A glutamate in a loop of the target, wedged between a second glutamate and a leucine, gave this site its character: two negative charges right beside a hydrophobic side chain. The target was a response regulator transcription factor from the Terrabacteria group, possibly a single domain of it, and the binder was an antibody Fv. All structures and outcomes here were computed, and none came from an assay.

Target sequence: MPCLLRGAAPQPINPGAVTQPEELSPSELRVLRHLPTNLTRPEIARALYVSINTINTHIRNVYSKLGAHDRSSAVQCARELGLLSTRLSGTSPK

Starting Fv: VH: EVQLVQSGGGLVKPGGSLRLSCAASGIDIEYYSMSWVRQAPGKGLEWVSVILINGGTYYADSVKGRFTISRDNSKNTLYLQMNSLRAEDTAVYYCARLKLYRGGHLALAYWGQGTLVTVSS VL: DIQMTQSPSSLSASVGDRVTITCRASQSIGSRLNWYQQKPGKAPKLLIYAASSLQSGVPSRFSGSGSETEFTLTISSLHPDDFATYYCQQSLSPTRLTFGQGTKVEIK

In silico complex, binder last:
């Protein structure tokens, strides 16, 4: 199912989420930009100089804000919303 | 407090050009999608254009090929270059910031004050 | 393109009345629908996003409902400040955002 058509207004996933910021933070955008790569969460944590617990929190928040439930759907949603470059990996010309 | 302050409107003859400006404060526009919306006198709102965070640009069919949306992140300013202007382009032009809500929902949450463009002989 | 059709085009109402405005999409848009209020000479103001979610600072007398193709904005008890024009907007994709024609709410 395309991200853009998962359109029911969701119930909050976390009862405390009413007070959380609604938009992606700069830190969450930075993490999101690594999700299309093949880096694991520990590798992303090392690349960004933060703890694995911080990365797990950011990824959870990114999924919630995008309405995604896994890495591939988060990347799909982010592309549809214009949050990711359209050419993140080089393709060699033939 | 987010503010979008617009300038660059005025009177222009058919076939002419204008560049509209929308200076932002309270946010860095580099991190947000930005849009132009227009309203002809006595008429409804018409979406005109968007520039997405990744730099992608999209236009309504009525302006495609004549209008160009752009931004200068160092000046924190959004632009609309309008070429080959026609009488039907006469409108108040608004810039607006697209806000992303939980669940991937989008809405135009912040608006500039509007600037009038009049295309007349 | 997705066409958005509002009804009625205008209505007259008194302070305290319940007001209902309908918006129809030409294809399913899930809950990707917003409502805006505009007063003469002013920029539009977001009221409701995601069909039913109230924007911060908007009074609770405003509510939205519907999904897919049929949507409703309701003002439970009209205040003098609510005489304005209301627009729905589909926001299915950030690459094309279309408005309804608007509904003018006038004092009776």
């Amino acid at each position: 199912m395309p991200c853009l058509l998962r359109g029911a207004a969701p119930q909050p996933i976390n009862p405390g989420a009413v007070t959380q910021p609604e938009e992606l933070s700069p830190s969450e955008l930075r993490v999101l930009r690594h999700l299309p790569t093949n880096l694991t969460r520990p590798e992303i944590a090392r690349a960004l100089y933060v703890s694995i617990n911080t990365i797990n929190t950011h990824i959870r928040n990114v999924y919630s804000k995008l309405g995604a439930h896994d890495r591939s759907s988060a990347v799909q949603c982010a592309r549809e919303l214009g949050l990711l470059s359209t050419r993140l990996s080089g393709t060699s010309p033939k | 407090e987010v503010q979008l302050v617009q300038s660059g409107g005025g009177l222009v003859k058919p076939g002419g050009s204008l560049r509209l400006s929308c200076a932002a404060s309270g946010i860095d526009i580099e991190y947000y999608s930005m849009s132009w919306v227009r309203q002809a006198p006595g008429k409804g709102l018409e979406w005109v254009s968007v520039i997405l965070i990744n730099g992608g640009t999209y236009y309504a069919d009525s302006v495609k090929g004549r209008f160009t949306i752009s931004r200068d992140n160092s000046k924190n300013t959004l632009y609309l270059q309008m070429n080959s202007l026609r009488a039907e382009d006469t409108a108040v032009y608004y810039c607006a910031r697209l806000k992303l809500y939980r669940g991937g929902h989008l809405a135009l949450a912040y608006w500039g004050q509007g600037t009038l463009v009049t295309v007349s002989s | 393109d997705i066409q958005m059709t509002q009804s009625p085009s205008s209505l007259s109402a008194s302070v305290g009345d319940r007001v209902t405005i309908t918006c129809r999409a030409s294809q399913s848009i899930g809950s990707r629908l917003n409502w805006y209020q505009q007063k003469p000479g002013k920029a539009p103001k977001l009221l409701i996003y995601a069909a039913s979610s109230l924007q911060s600072g908007v009074p609770s007398r405003f509510s939205g409902s519907g999904s897919e193709t049929e949507f409703t904005l309701t003002i439970s008890s009209l205040h003098p400040d609510d005489f304005a024009t209301y627009y729905c907007q589909q926001s299915l994709s950030p690459t094309r955002l279309t408005f309804g024609q608007g509904t003018k709410v006038e004092i009776k």

Numbering is sequential along each chain and follows no antibody scheme. Binder residues carry VH or VL, and unprefixed residues belong to the target. Each mutant was made from, and compared with, the parent sequence, meaning the best design up to that point.

## Mutant 1: VH 54 and 106, VL 31

The substitutions were VH Asn54Arg, VH Leu106Lys and VL Ser31Tyr. The asparagine had hydrogen-bonded to the Gly82 and Leu84 backbone, the leucine had rested on Leu81, and the serine had lacked a stable partner.

The predicted grip loosened sharply. VH Arg54 lost those bonds and sat near Arg33, while VH Lys106 left Leu81. Charge repulsion and lost hydrophobic contact probably outweighed the new contacts of VL Tyr31 with Ala9 and Pro10.

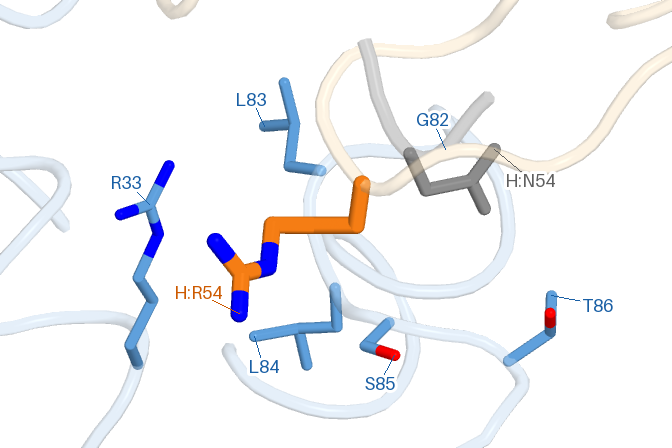
VH Asn54Arg is shown with the old side chain gray, the new one orange, and target Arg33 and Gly82 to Thr86 blue. Only one of the repeated predictions is pictured each time, with dashes for its possible hydrogen bonds; the description keeps to bonds found in a majority of the models.

## Mutant 2: VH 97, VL 94

VH Arg97Tyr replaced a salt-bridge partner of Glu23, and VL Pro94Tyr a proline lying against Glu80 and Leu81.

With both in place, modelled engagement was far worse. VL Tyr94 added backbone hydrogen bonds, but VH Tyr97 offered Glu23 only a neutral hydrogen bond, and VH Leu100 lost its backbone bond to that glutamate. Poorer pairing with Glu23 was a plausible cause.

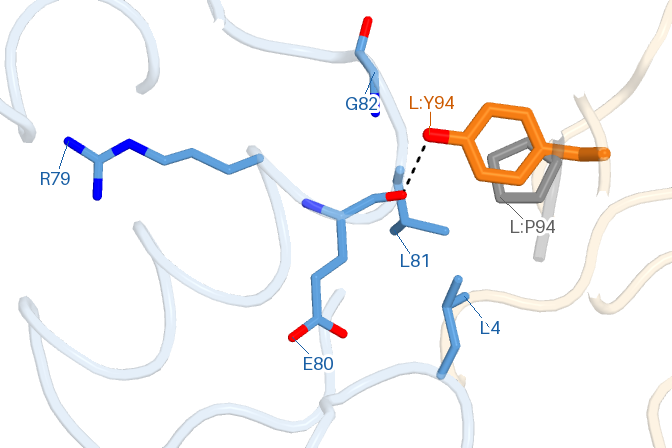
VL Pro94Tyr is shown with target Leu4 and Arg79 to Gly82.

## Mutant 3: VH 100 and 101

VH Leu100Ile and VH Tyr101Phe changed CDR-H3 neighbours that had leaned on Leu24 and Glu22, respectively.

Relative to the parent sequence, they strengthened the predicted association, and both were kept. VH Ile100 retained the backbone bond to Glu23 and now met Leu81 and Leu83, while VH Phe101 stayed on Glu22. Isoleucine may have fitted that leucine patch better, though neither substitution was tested alone.

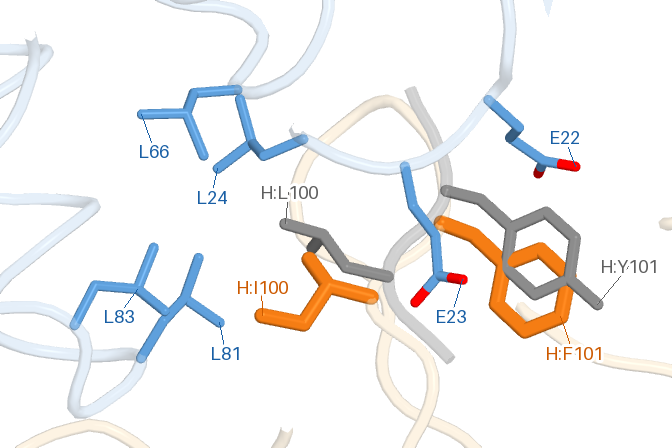
VH Leu100Ile and VH Tyr101Phe are shown with target Glu22 to Leu24, Leu81 and Leu83.

## Mutant 4: VH 100, VL 29

VH Ile100Ala shortened the side chain on Leu81 and Leu83, and VL Ile29Val one that had grazed Leu5.

The computed grip loosened. VH Ala100 kept its backbone bond but reached neither leucine, and VH Lys99 lost its salt bridge to Glu22. A methyl group was probably too small to cover the patch.

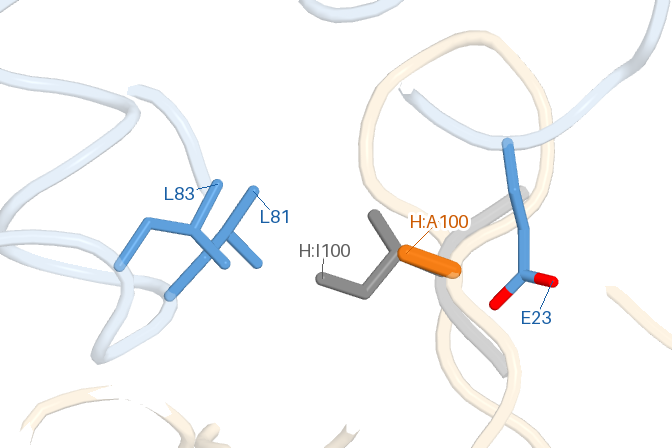
VH Ile100Ala is shown with target Glu23, Leu81 and Leu83.

## Mutant 5: VH 53 and 99, VL 32

This mutant combined VH Ile53Pro, VH Lys99His and VL Arg32Glu. The old residues had, in order, touched Leu83, paired with Glu22 and bonded to the Leu4 backbone.

Predicted engagement was much poorer than with the parent sequence. The Fv shifted, VH His99 bonded to Glu23, and VL Glu32 moved to Arg6 and Gly7. Losing the Glu22 salt bridge and the backbone bond from VH Ile100 to Glu23 likely contributed.

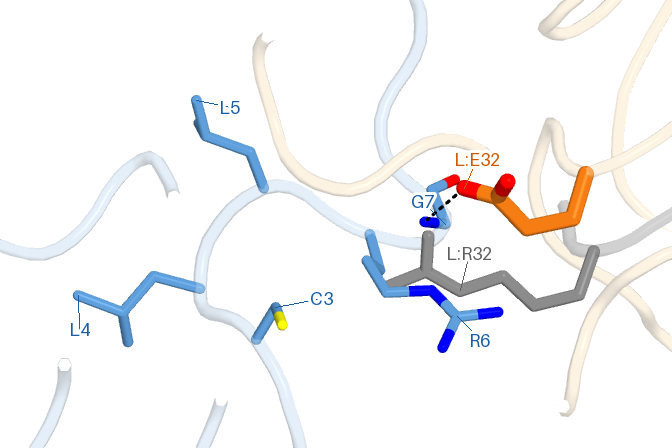
VL Arg32Glu is shown with target Cys3 to Gly7.

## Mutant 6: VH 101, VL 53

VH Phe101Gly removed the ring lying on Glu22, and VL Ser53Val replaced a serine just within reach of Pro10.

The pair left the modelled association about the same and was not kept. VL Val53 settled on Pro10, and VH Arg102 gained contact with Pro10 and Glu22, perhaps making up for the missing ring.

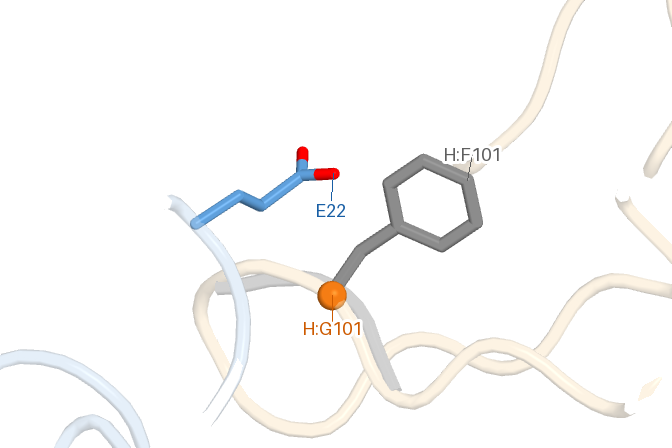
VH Phe101Gly is shown with target Glu22.

## Mutant 7: VH 31 and 54, VL 53

The substitutions were VH Tyr31Leu, VH Asn54Asp and VL Ser53Tyr. The tyrosine had covered Pro26 and Leu29, the asparagine had bonded to Gly82 and Leu84, and the serine had brushed Pro10.

The predicted grip tightened, and all three were carried forward. In a shifted pose, VH Asp54 hydrogen-bonded to the backbone and side chain of Ser85, VH Leu31 met Pro26 and Arg30, and VL Tyr53 lay on Gln20 and Pro21. VH Glu30 also gained a salt bridge to Arg33. A carboxylate accepts hydrogen bonds well, which may have suited Ser85, but the credit could not be divided.

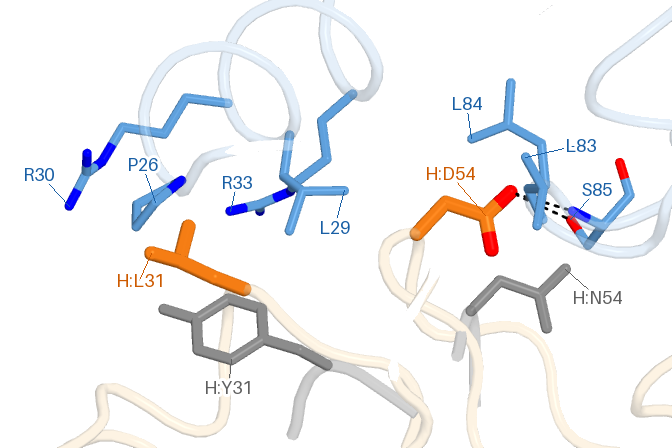
VH Asn54Asp and VH Tyr31Leu are shown with target Pro26, Arg30, Arg33, Leu84 and Ser85.

## Mutant 8: VH 53, VL 53

VH Ile53Val trimmed a side chain nestled against Leu32, Arg33 and Leu84, while VL Tyr53Met replaced the ring on Gln20 and Pro21.

With these in place, computed engagement was far worse. The pose moved, taking VH Val53 to Leu83 and VL Met53 to the stretch from Pro10 to Ile13, and VH Ile100 lost Leu24. Either old side chain may have helped hold the Fv in register.

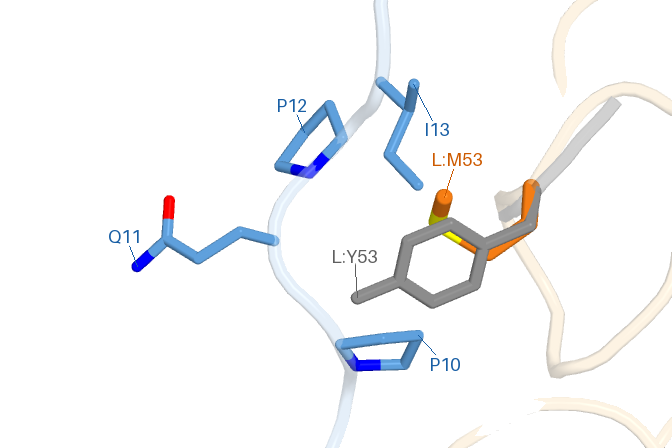
VL Tyr53Met is shown with target Pro10 to Ile13, the old binder being overlaid on the new pose.

## Mutant 9: VH 53, 58 and 103

VH Ile53Leu, VH Tyr58Asn and VH Gly103Tyr came together. The isoleucine had touched Leu32, Arg33 and Leu84, the tyrosine Ser85 and Thr86, and the glycine the Lys65 backbone.

They greatly weakened the predicted association. VH Leu53 kept the same neighbours, and VH Tyr103 kept the backbone bond while adding contacts, but VH Asn58 no longer held the target. Losing the tyrosine's packing and its hydrogen bond to Thr86 was the most visible candidate cause.

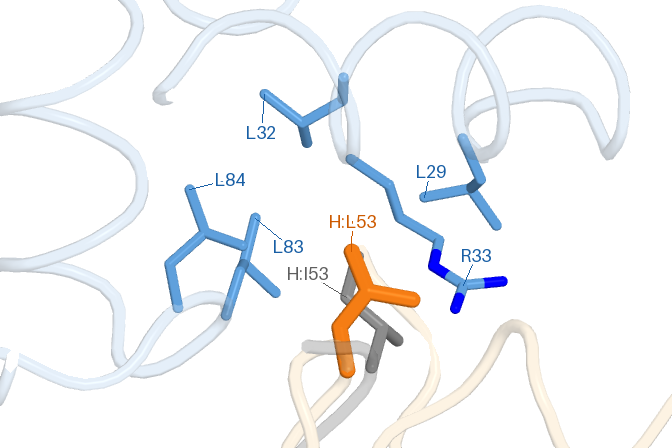
VH Ile53Leu is shown with target Leu29, Leu32, Arg33, Leu83 and Leu84.

## Mutant 10: VH 54 and 101

VH Asp54Phe replaced the hydrogen-bond partner of Ser85, and VH Phe101Tyr restored a hydroxyl to the ring now lying on Glu23.

The modelled grip slackened. VH Phe54 touched Gly82, Leu84 and Ser85 without bonding to them, VH Tyr101 moved to Glu22, and the shifted pose lost the Arg33 salt bridge. Added bulk apparently could not replace those polar interactions.

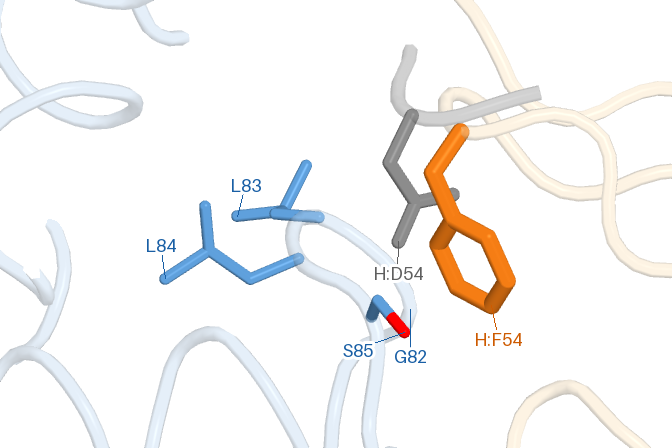
VH Asp54Phe is shown with target Gly82 to Ser85.

## Mutant 11: VH 99 and 105

VH Lys99Arg exchanged a residue salt-bridged to Glu23, and VH His105Met one with no lasting contact.

The target was predicted to be engaged better than by the parent sequence, so both were kept. VH Arg99 preserved the salt bridge, VH Met105 reached Ala8, and VL Tyr53 picked up Gln11. Arginine's broader charged group, the extra nonpolar contact, or both could have helped.

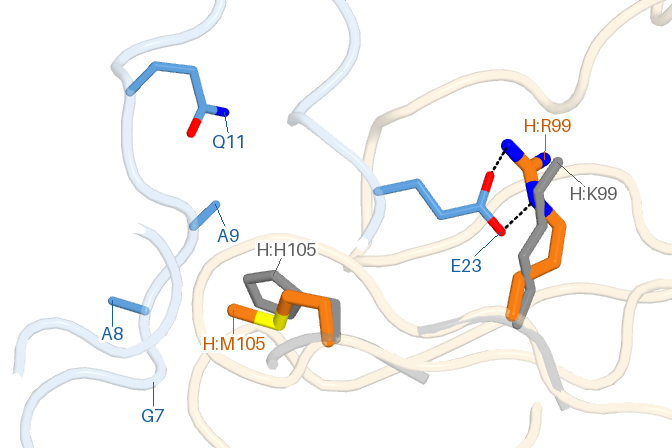
VH Lys99Arg and VH His105Met are shown with target Gly7 to Ala9, Gln11 and Glu23.

## Mutant 12: VH 102, VL 92

VH Arg102Leu was paired with VL Leu92Val. The arginine had formed a salt bridge with Glu22 and bonded to the Ser64 backbone, whereas the leucine had only skimmed Leu81.

The computed association weakened. VH Leu102 lay against Glu22 to Leu24 and Lys65 but made neither side-chain bond, and VH Arg97 lost its bridge to Glu23. This acidic loop seemed to need a countercharge more than extra packing.

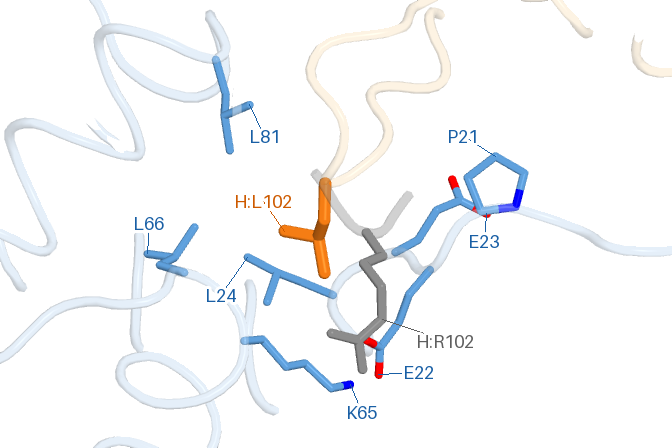
VH Arg102Leu is shown with target Pro21 to Leu24 and Lys65.

## Mutant 13: VH 101, VL 49

VH Phe101Met replaced a ring spanning Pro21 to Glu23, and VL Tyr49His another resting on Pro21.

The predicted grip loosened. VH Met101 lost Glu23, and VL His49 hardly reached Pro21. Prolines often stack well on aromatic rings, so thinner cover of Pro21 may have mattered. Since glycine had been tolerated at VH 101 in an earlier pose, the methionine could not simply be blamed.

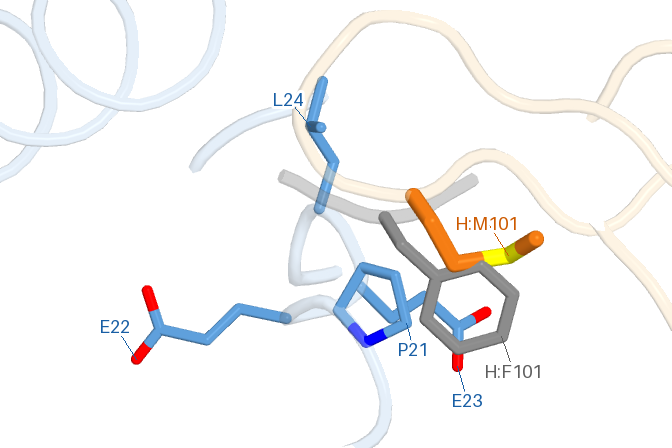
VH Phe101Met is shown with target Pro21 to Leu24.

## Mutant 14: VH 31, VL 31 and 92

VH Leu31Ile, VL Ser31Asn and VL Leu92His altered residues that had touched Arg30, Ala9 and, faintly, Leu81, respectively.

Modelled engagement was about as good as before, and the parent sequence stayed. VH Ile31 spread over Pro26, Leu29, Arg30 and Arg33, while the new VL residues made little or no contact. These positions may have been permissive, or gains and losses may have cancelled.

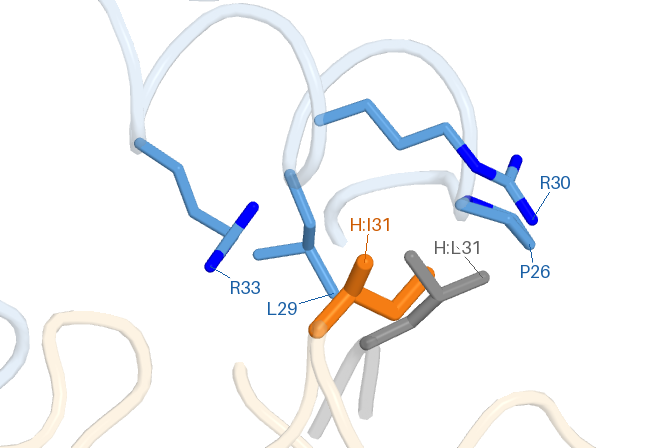
VH Leu31Ile is shown with target Pro26, Leu29, Arg30 and Arg33.

## Mutant 15: VH 52, 99 and 100

The substitutions were VH Leu52Phe, VH Arg99Lys and VH Ile100Val. The leucine had sat on Leu84 and Ser85, the arginine had paired with Glu23, and the isoleucine had contacted Leu24 and Leu83.

Together they weakened the predicted association severely. The pose shifted and VH Phe52 added Gly82, but VH Lys99 made no salt bridge, and the backbone bonds from VH 100 to Leu24 and VH 102 to Glu22 disappeared. CDR-H3 had probably slipped out of alignment.

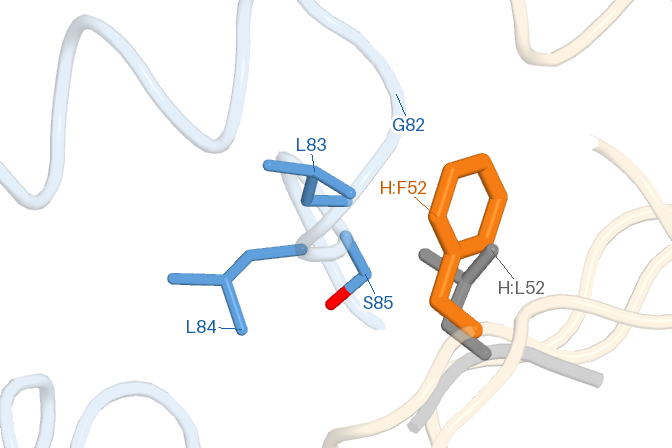
VH Leu52Phe is shown with target Gly82 to Ser85.

## Mutant 16: VH 55, VL 32

VH Gly55Leu added a side chain where there had been no stable contact, and VL Arg32Ile replaced a residue lying on Gly7.

The computed grip became far looser. Contacts at both positions were unchanged and did not explain it. Elsewhere, VH Ile100 lost Leu24, so an indirect effect, such as a loop needing glycine's flexibility, was possible.

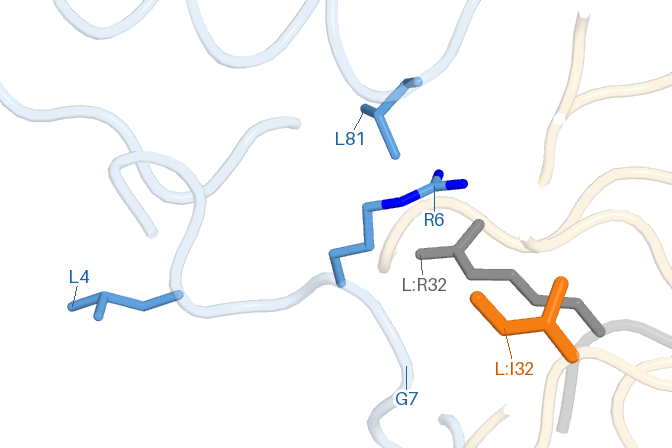
VL Arg32Ile is shown with target Leu4, Arg6, Gly7 and Leu81.

## Mutant 17: VH 31 and 56, VL 92

This mutant carried VH Leu31Phe, VH Gly56Pro and VL Leu92Phe. VH Leu31 had rested on Arg30, the glycine had grazed Ser85 and Arg87, and VL Leu92 had brushed Leu81.

Predicted engagement was far worse than with the parent sequence. The Fv could not be placed reliably, leaving no contacts to interpret, so crowding or backbone strain remained guesses.

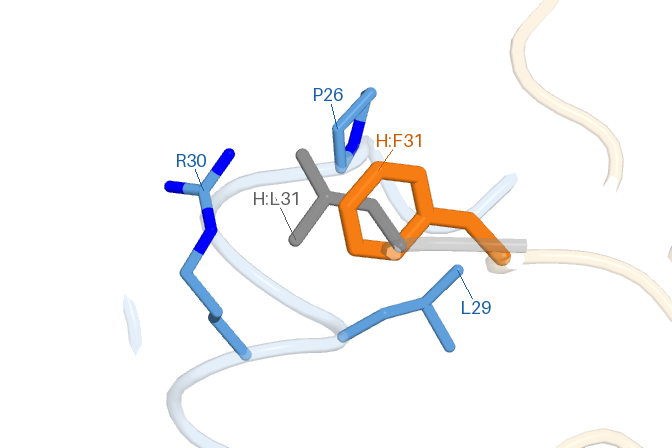
VH Leu31Phe is shown with target Pro26, Leu29 and Arg30.

## What the predictions favored

The best design was mutant 11, which had a confidently modelled interface and was predicted to bind far better than the starting Fv. It carried Tyr31Leu, Asn54Asp, Lys99Arg, Leu100Ile, Tyr101Phe and His105Met in VH, plus Ser53Tyr in VL.

Final Fv: VH: EVQLVQSGGGLVKPGGSLRLSCAASGIDIELYSMSWVRQAPGKGLEWVSVILIDGGTYYADSVKGRFTISRDNSKNTLYLQMNSLRAEDTAVYYCARLRIFRGGMLALAYWGQGTLVTVSS VL: DIQMTQSPSSLSASVGDRVTITCRASQSIGSRLNWYQQKPGKAPKLLIYAASYLQSGVPSRFSGSGSETEFTLTISSLHPDDFATYYCQQSLSPTRLTFGQGTKVEIK

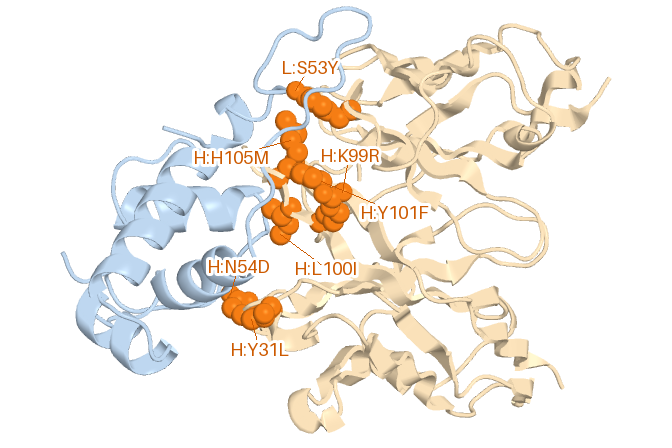
The final complex is shown with the target pale blue, the binder pale orange, and side chains that differ from the start as orange spheres.

Because substitutions always came in groups, preferences at single positions remained inferences. The predictions favored a positively charged CDR-H3 along the acidic loop, with arginines at VH 97 and 99 for Glu23 and at VH 102 for Glu22. Isoleucine at VH 100 covered Leu24 and Leu83, and backbone bonds to Glu22, Leu24 and Lys65 aligned the loop.

Around that core, they favored aspartate at VH 54 and tyrosine at VH 58 for hydrogen bonds to Ser85 and Thr86, isoleucine at VH 53 against Leu32 and Leu84, an acidic VH 30 facing Arg33, and tyrosines at VL 49 and 53 on Pro21. VH 31 accepted leucine or isoleucine.

They disfavored mutants that put positive charge near Arg33, removed it from Glu22 or Glu23, shrank VH 100, or replaced the glycines at VH 55, 56 or 103. Extra contacts at the rim did not rescue predicted binding once CDR-H3 had lost its backbone bonds to the acidic loop.